# Mutating a nanobody against a DUF167 protein

The starting design was a 113-residue nanobody modelled against a DUF167 domain-containing protein from a Candidatus Saccharibacteria bacterium. All structures and outcomes here were computed, and none was tested in the laboratory.

Target sequence: MNVTKVTLTVKPNSKTDLVQKVGDELVVRVKARAVDGKANETVIKLVADYLGLPKTHLQIKRGATGKHKVIEIDT

Starting nanobody: DVQLVESGGGLVQPGGSLRLSCAASESISGINFLAWYRQGPGEQRELVAVIFRYEFGIYADSVKGRFTISRDNAKNMVYLLMSNLRPEDTAVYYCNRLNSTPWGQGTQVTVSS

The predicted pose of the binder on its target:
């Protein structure tokens, strides 16, 4: 059984909200100065839009309060 | 009801390369994710790679670094570039909308030592 997980690195205090592919991972730039759990809704919205999925199909499985996060994609 | 037709399989030596093609019966620009699966002899079908919007791909550990999934929305095509092939990559390969029925006929890849 293959698992659909995506590793993210969140970079705060950026000039724009942006998702970029780096190898097999995503870098999520946010304008906010923090990478804590409060930013998670914004991160999910940006990643969902980038992947073309509804937000409800994404769940943070690891790193809810840190810059390194793992998102599980529900298909 | 998009139909997906796989092609490009064949017999190849270990270390060789193949590019599989998946032709869609209608536009794939509105399809957010497409995948390649494979089923080896006596095995269950397994996910190989998924391609999302903006060319982001996710791969099974067994193929990471060797396979590249891509899509061409203008041509309604999904591709799987397989390199450094191994005998354990021998399987029927299927293109699908993430485990959706019905499945196509697939395309056979045989890696013979």

Residues are numbered sequentially along each chain, without an antibody numbering scheme.

The nanobody sat against a target helix bearing Tyr50 and Leu51, the following loop with Gly52 and Leu53, and nearby strands. From CDR1, Asn32 hydrogen-bonded to the backbone of target Gly52, and Phe33 rested on Leu53. CDR2 touched the target through Phe52, Tyr54, Glu55, Phe56 and Ile58. Framework Leu47 met target Asn2, and CDR3 Leu98 met target Thr75.

Each round mutated the best design so far, called the baseline, and was compared with it.

## Round 1: F52W+Y59M

In CDR2, Phe52 lay against target Leu51 and Leu53, while Tyr59 had no steady contact. On a quick computational pass, F52W+Y59M seemed to hurt binding. No reliable pose emerged. Tryptophan may have been too bulky, but the two mutations could not be judged separately. Both were dropped.

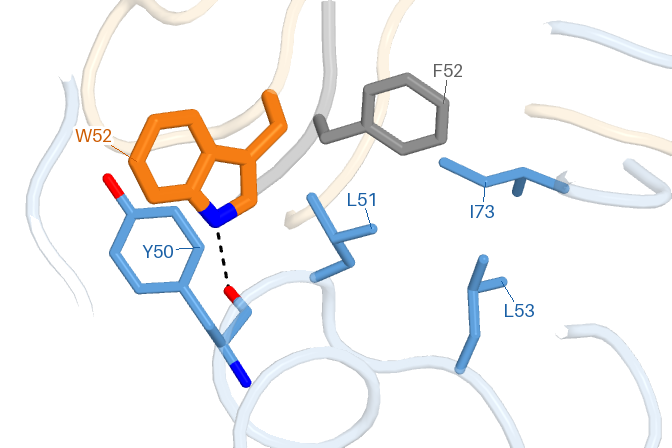
F52W near target Tyr50, Leu51, Leu53 and Ile73, with the old side chain gray, the new one orange and target residues blue. Only one of the repeated predictions is pictured each time, with dashes for its possible hydrogen bonds; the text follows the consensus of the predictions, so the two can differ.

## Round 2: F52I

This round replaced only Phe52, the ring against the two target leucines. When isoleucine was introduced, the predicted complex was weaker. Its placement was uncertain, so contacts offered no explanation, though hydrophobicity alone apparently did not suffice here. The baseline stayed.

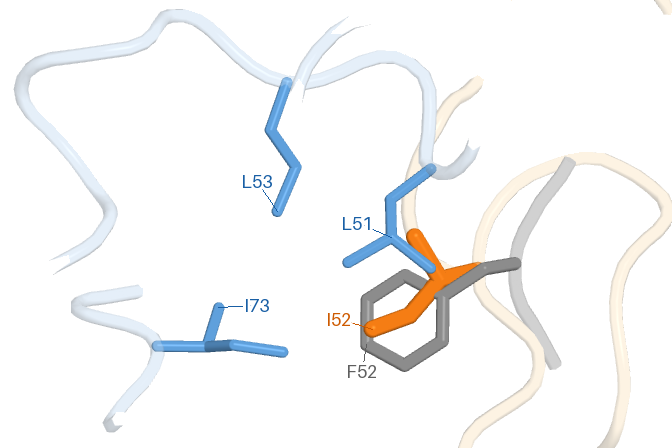
F52I, laid onto the earlier design's pose, near target Leu51, Leu53 and Ile73.

## Round 3: F56W

CDR2 Phe56 nestled among target Val6, Lys21, Asp24, Glu25, Leu26, Tyr50 and Leu51. F56W appeared to impair predicted binding severely and was discarded. The nanobody had no dependable pose, plausibly because a pocket fitted to a phenyl ring could not take the larger indole.

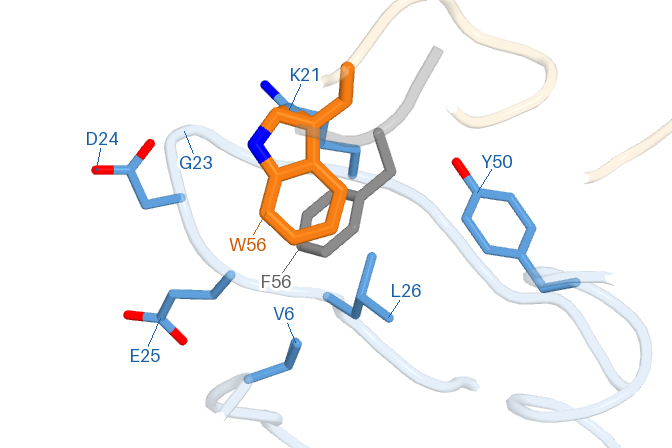
F56W among target Val6, Lys21, Asp24, Glu25, Leu26 and Tyr50.

## Round 4: F52N

Here a small amide replaced the Phe52 ring beside target Leu51 and Leu53. Introducing F52N increased the nanobody's predicted affinity, making this the new baseline.

The pose shifted, and Asn52 hydrogen-bonded to the backbone of target Tyr50. Binder Asn32 stopped packing against Gly52 but bonded to the Leu51 backbone, and binder Lys64 bonded to the Lys5 backbone. Helix ends often expose carbonyls that lack partners, which may explain why an amide suited this spot.

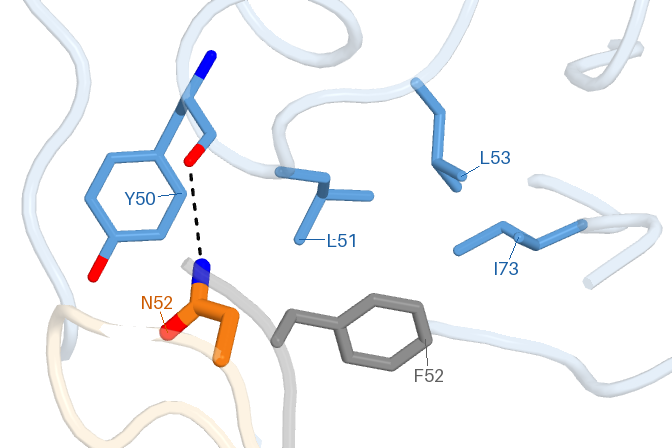
F52N near target Tyr50, Leu51, Leu53 and Ile73.

## Round 5: F33W+E55Y

CDR1 Phe33 now touched target Leu51 and Leu53, and CDR2 Glu55 made a backbone hydrogen bond with target Lys21. Following F33W+E55Y, the nanobody was predicted to bind far more weakly. It could not be placed with confidence. Either larger side chain might have crowded the interface, and neither was kept.

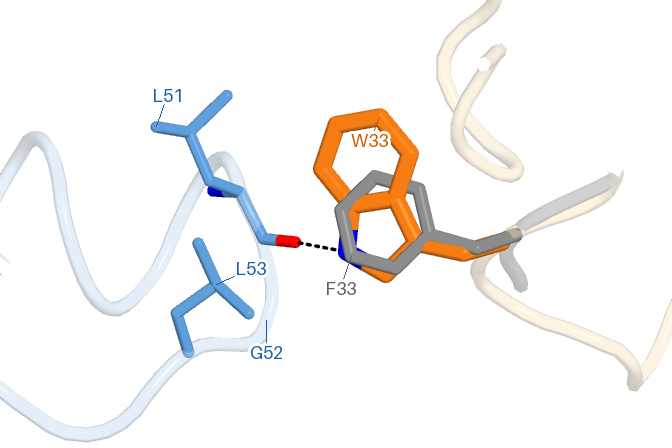
F33W beside target Leu51, Gly52 and Leu53.

## Round 6: F33M

Methionine replaced Phe33 against the same pair of target leucines. On a quick pass, F33M seemed to help predicted binding, and it joined the baseline. Met33 touched the same residues, so the contacts did not explain the gain. A slimmer, flexible chain may simply have fitted more easily.

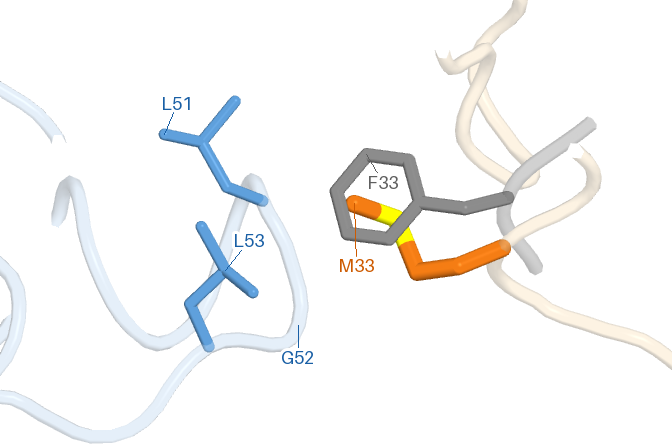
F33M beside target Leu51, Gly52 and Leu53.

## Round 7: F56R

Arginine replaced Phe56 in the pocket lined by target Val6, Leu26, Tyr50 and Leu51. With F56R, the modelled complex was much weaker and had no trustworthy pose. Although target Asp24 and Glu25 were nearby, burying a charge among nonpolar side chains was probably costly. Phe56 stayed.

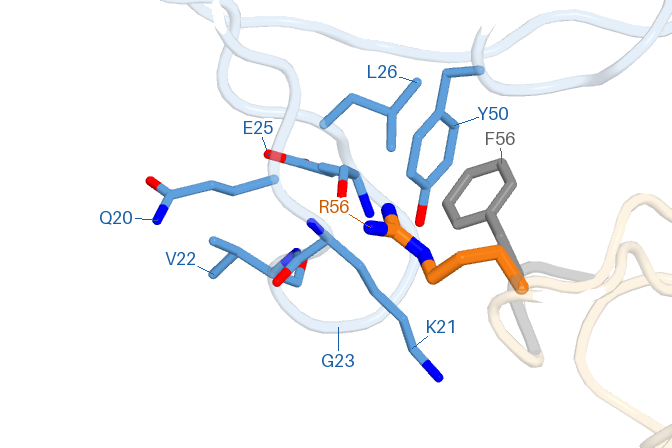
F56R, laid onto the earlier design's pose, near target Lys21, Glu25, Leu26 and Tyr50.

## Round 8: F56L

Leucine offered a smaller, nonpolar substitute for Phe56 in that pocket. F56L appeared to impair predicted binding greatly and was rejected.

Leu56 still touched target Lys21, Asp24, Leu26 and Tyr50, but missed Val6, Glu25 and Leu51. Binder Leu47 gained a backbone hydrogen bond with Asn2, while binder Glu55 and Lys64 lost their bonds and Ile58 left target Leu51. An underfilled pocket may have loosened the surrounding interface.

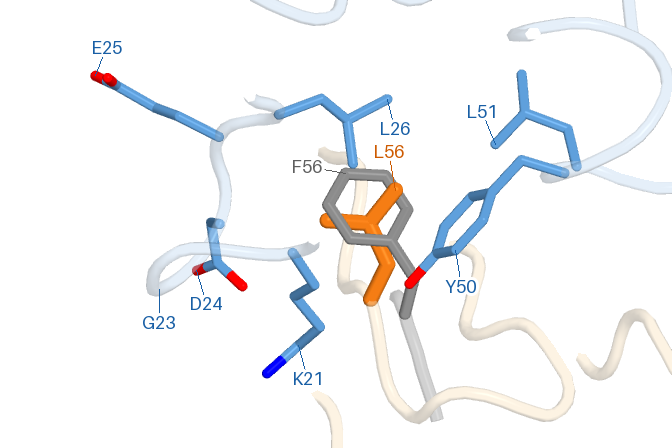
F56L among target Lys21, Asp24, Leu26, Tyr50 and Leu51.

## Round 9: F56Y+I58Y

Phe56 filled its pocket, and nearby Ile58 lay on target Thr4 and Leu51. Introducing tyrosine at both positions sharply decreased predicted affinity, and the pair was dropped. No convincing pose remained. A buried hydroxyl at 56 or extra bulk at 58 could have been responsible.

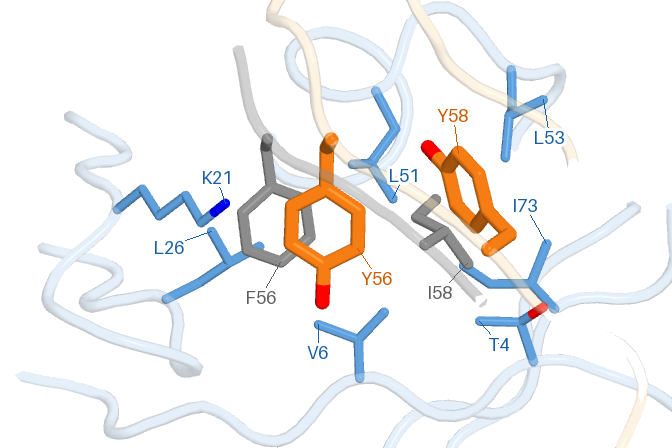
F56Y+I58Y near target Thr4, Val6, Lys21, Leu26, Leu51 and Ile73.

## Round 10: N52D+F56Y

Asn52 bonded to the backbone of target Tyr50, whose residue also bordered Phe56. Following N52D+F56Y, the nanobody was expected to bind far more weakly, so the baseline stood. The pose was unresolved. Aspartate normally cannot donate a hydrogen bond to a carbonyl, but the tyrosine might have caused the loss by itself.

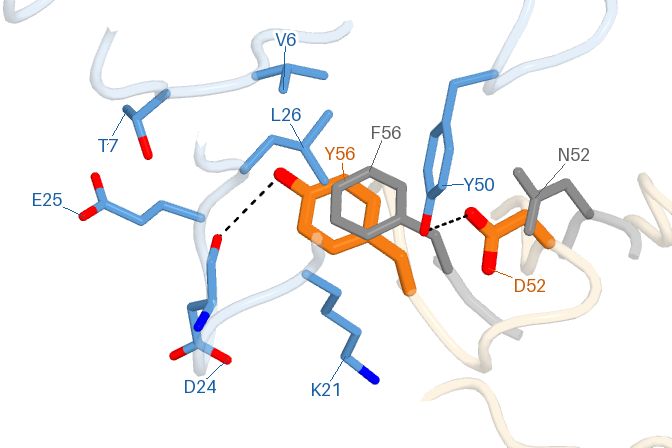
N52D+F56Y near target Val6, Lys21, Asp24, Glu25, Leu26 and Tyr50.

## Round 11: M33V

Met33, which rested on target Leu51 and Leu53, was shortened to valine. A quick computational pass suggested that M33V was about binding-neutral, and it was not adopted.

Val33 touched target Gly52 instead, and binder Asn32 lost its bond to Leu51. In the framework, Glu46 hydrogen-bonded to target Asn2, Ala60 packed against that residue, and Leu47 reached Thr75. These gains and losses may have cancelled.

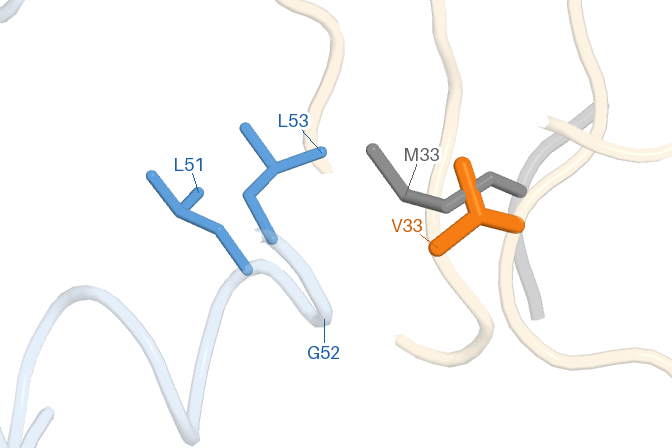
M33V beside target Leu51, Gly52 and Leu53.

## Round 12: N52Y+L98Y

Asn52 held the backbone of target Tyr50, while CDR3 Leu98 only grazed target Leu53. When both became tyrosine, the predicted complex was weaker, and neither was retained.

The pose moved. Tyr52 bonded to the target Val3 backbone and lay against Leu51, Leu53 and Ile73, while Tyr98 touched Val3. Binder Met33 left the leucines for Val3 and Thr75, and Asn32 traded its Leu51 bond for contact with Leu53. The new contacts apparently did not make up for the lost grip on the helix end.

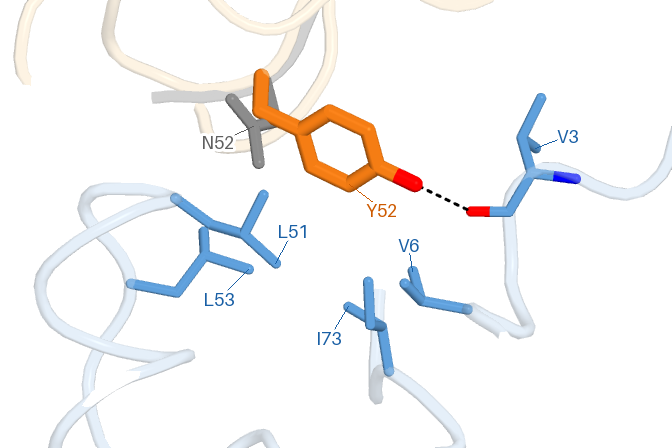
N52Y near target Val3, Leu51, Leu53 and Ile73, with the old binder laid onto the new pose.

## Round 13: Y59W

CDR2 Tyr59 made only glancing contact with target Thr4. Y59W appeared to impair predicted binding and was set aside. Trp59 reached target Asp24, but binder Met33 lost Leu51 and Lys64 lost its bond to Lys5. Accommodating the larger ring may have strained contacts elsewhere.

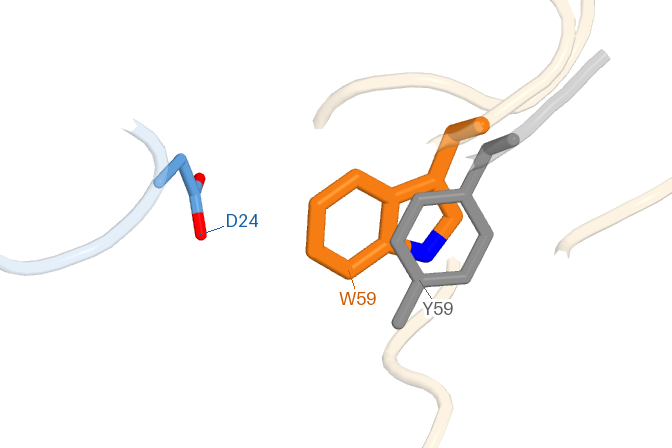
Y59W beside target Asp24.

## Round 14: F56M+Y59R

This pair changed Phe56 in the pocket and Tyr59 at the fringe near target Thr4. Introducing F56M+Y59R greatly decreased predicted affinity, leaving the baseline in place. No credible pose was found. Losing the phenyl ring was a likely cause, given the earlier single mutations, though arginine could have contributed.

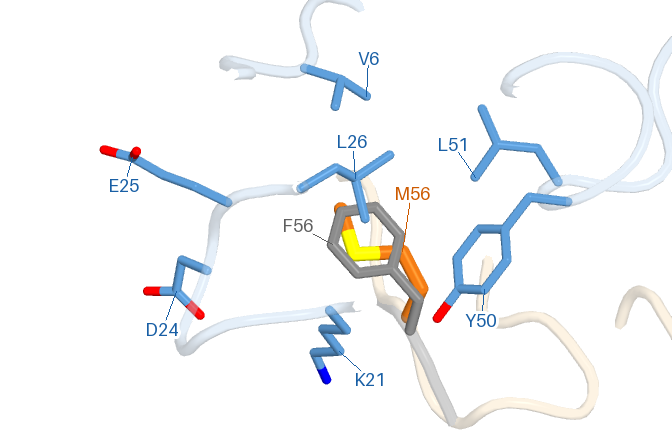
F56M among target Val6, Lys21, Asp24, Leu26, Tyr50 and Leu51.

## Round 15: Y54R+I58L

In CDR2, Tyr54 leaned on target Tyr50, and Ile58 on target Thr4 and Leu51. Following Y54R+I58L, the nanobody was predicted to bind more strongly, and both entered the baseline.

Arg54 still lay against Tyr50, while Leu58 kept the old contacts and added Ile73. Binder Asn32 gained a bond to the Gly52 backbone, and Leu47 gained a backbone bond with Asn2. Leucine may have fitted the nonpolar patch better, and arginine can stack on aromatic rings, but neither mutation was tested alone.

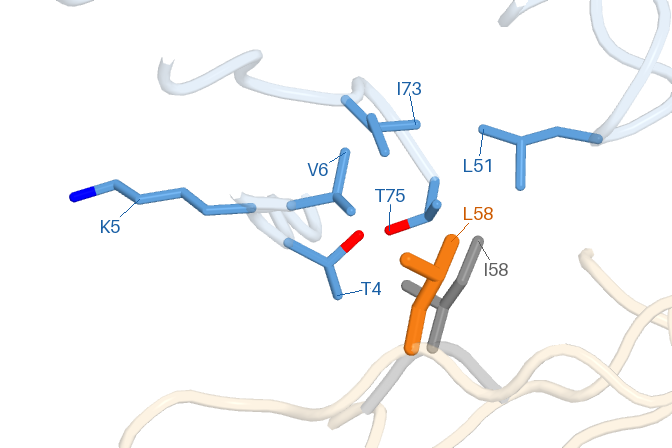
I58L near target Thr4, Val6, Leu51 and Ile73.

## Round 16: M33N+N99R

Met33 rested on target Leu51 and Leu53, while CDR3 Asn99 just brushed target Thr75. On a quick pass, M33N+N99R seemed to help predicted binding, and the pair was kept.

Asn33 hydrogen-bonded to the backbones of target Leu51 and Gly52, taking over bonds that binder Asn32 lost. Arg99 formed a salt bridge with target Asp74 and bonded to its backbone, while binder Leu47 and Leu98 settled against Thr75. Either the relocated amide or the new charge pair could explain the gain.

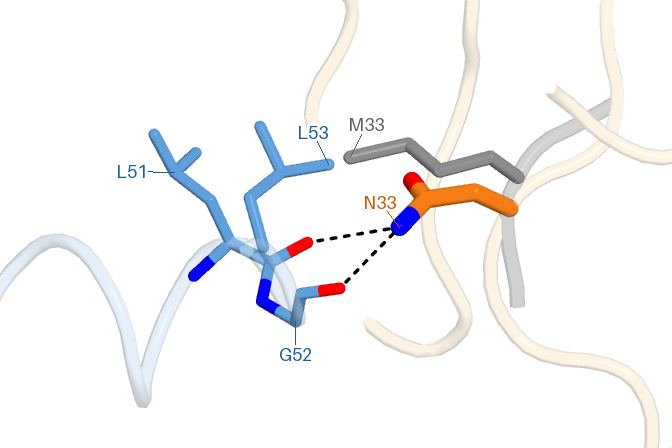
M33N beside target Leu51, Gly52 and Leu53.

## The resulting design

The best design carried F33N+F52N+Y54R+I58L+N99R. It had a confidently modelled interface and was predicted to bind far better than the start.

Final nanobody: DVQLVESGGGLVQPGGSLRLSCAASESISGINNLAWYRQGPGEQRELVAVINRREFGLYADSVKGRFTISRDNAKNMVYLLMSNLRPEDTAVYYCNRLRSTPWGQGTQVTVSS

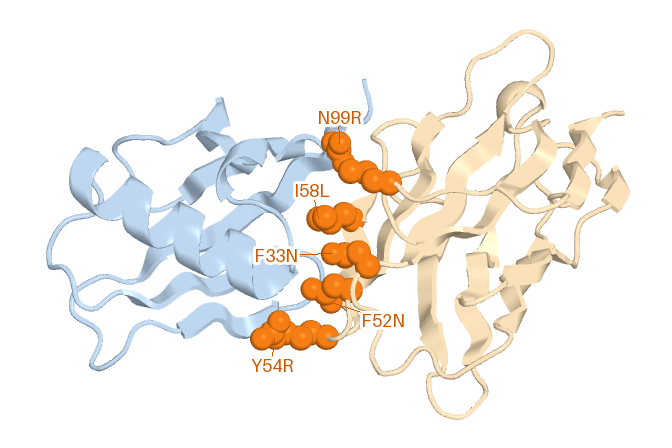
The final complex, with the target pale blue, the binder pale orange and side chains that differ from the start as orange spheres.

## What this target wants from a binder

Above all, the predictions favored phenylalanine at binder position 56, in the pocket around target Val6, Leu26, Tyr50 and Leu51. Every variant that replaced it fared far worse, including the single changes to tryptophan, arginine and leucine.

At the helix end, they favored small amides that bond to the target backbone: Asn52 for Tyr50, and Asn33 for Leu51 and Gly52. The evidence was clearest at 52. Position 33 was more tolerant, also accepting methionine and valine, and its asparagine was tested only alongside Arg99.

Around this core, the favored design placed nonpolar Leu58 against target Thr4, Leu51 and Ile73, and Arg54 against Tyr50, with a hydrogen bond to its backbone. Binder Arg99 and Asp61 formed salt bridges with target Asp74 and Lys5, respectively. Binder Glu55 kept its backbone bond with Lys21, while Leu47 and Leu98 covered the target's chain ends.

The predictions argued against changing Phe56 or adding aromatic bulk. Every variant that introduced tryptophan or tyrosine was computed to bind more weakly, although most carried two mutations.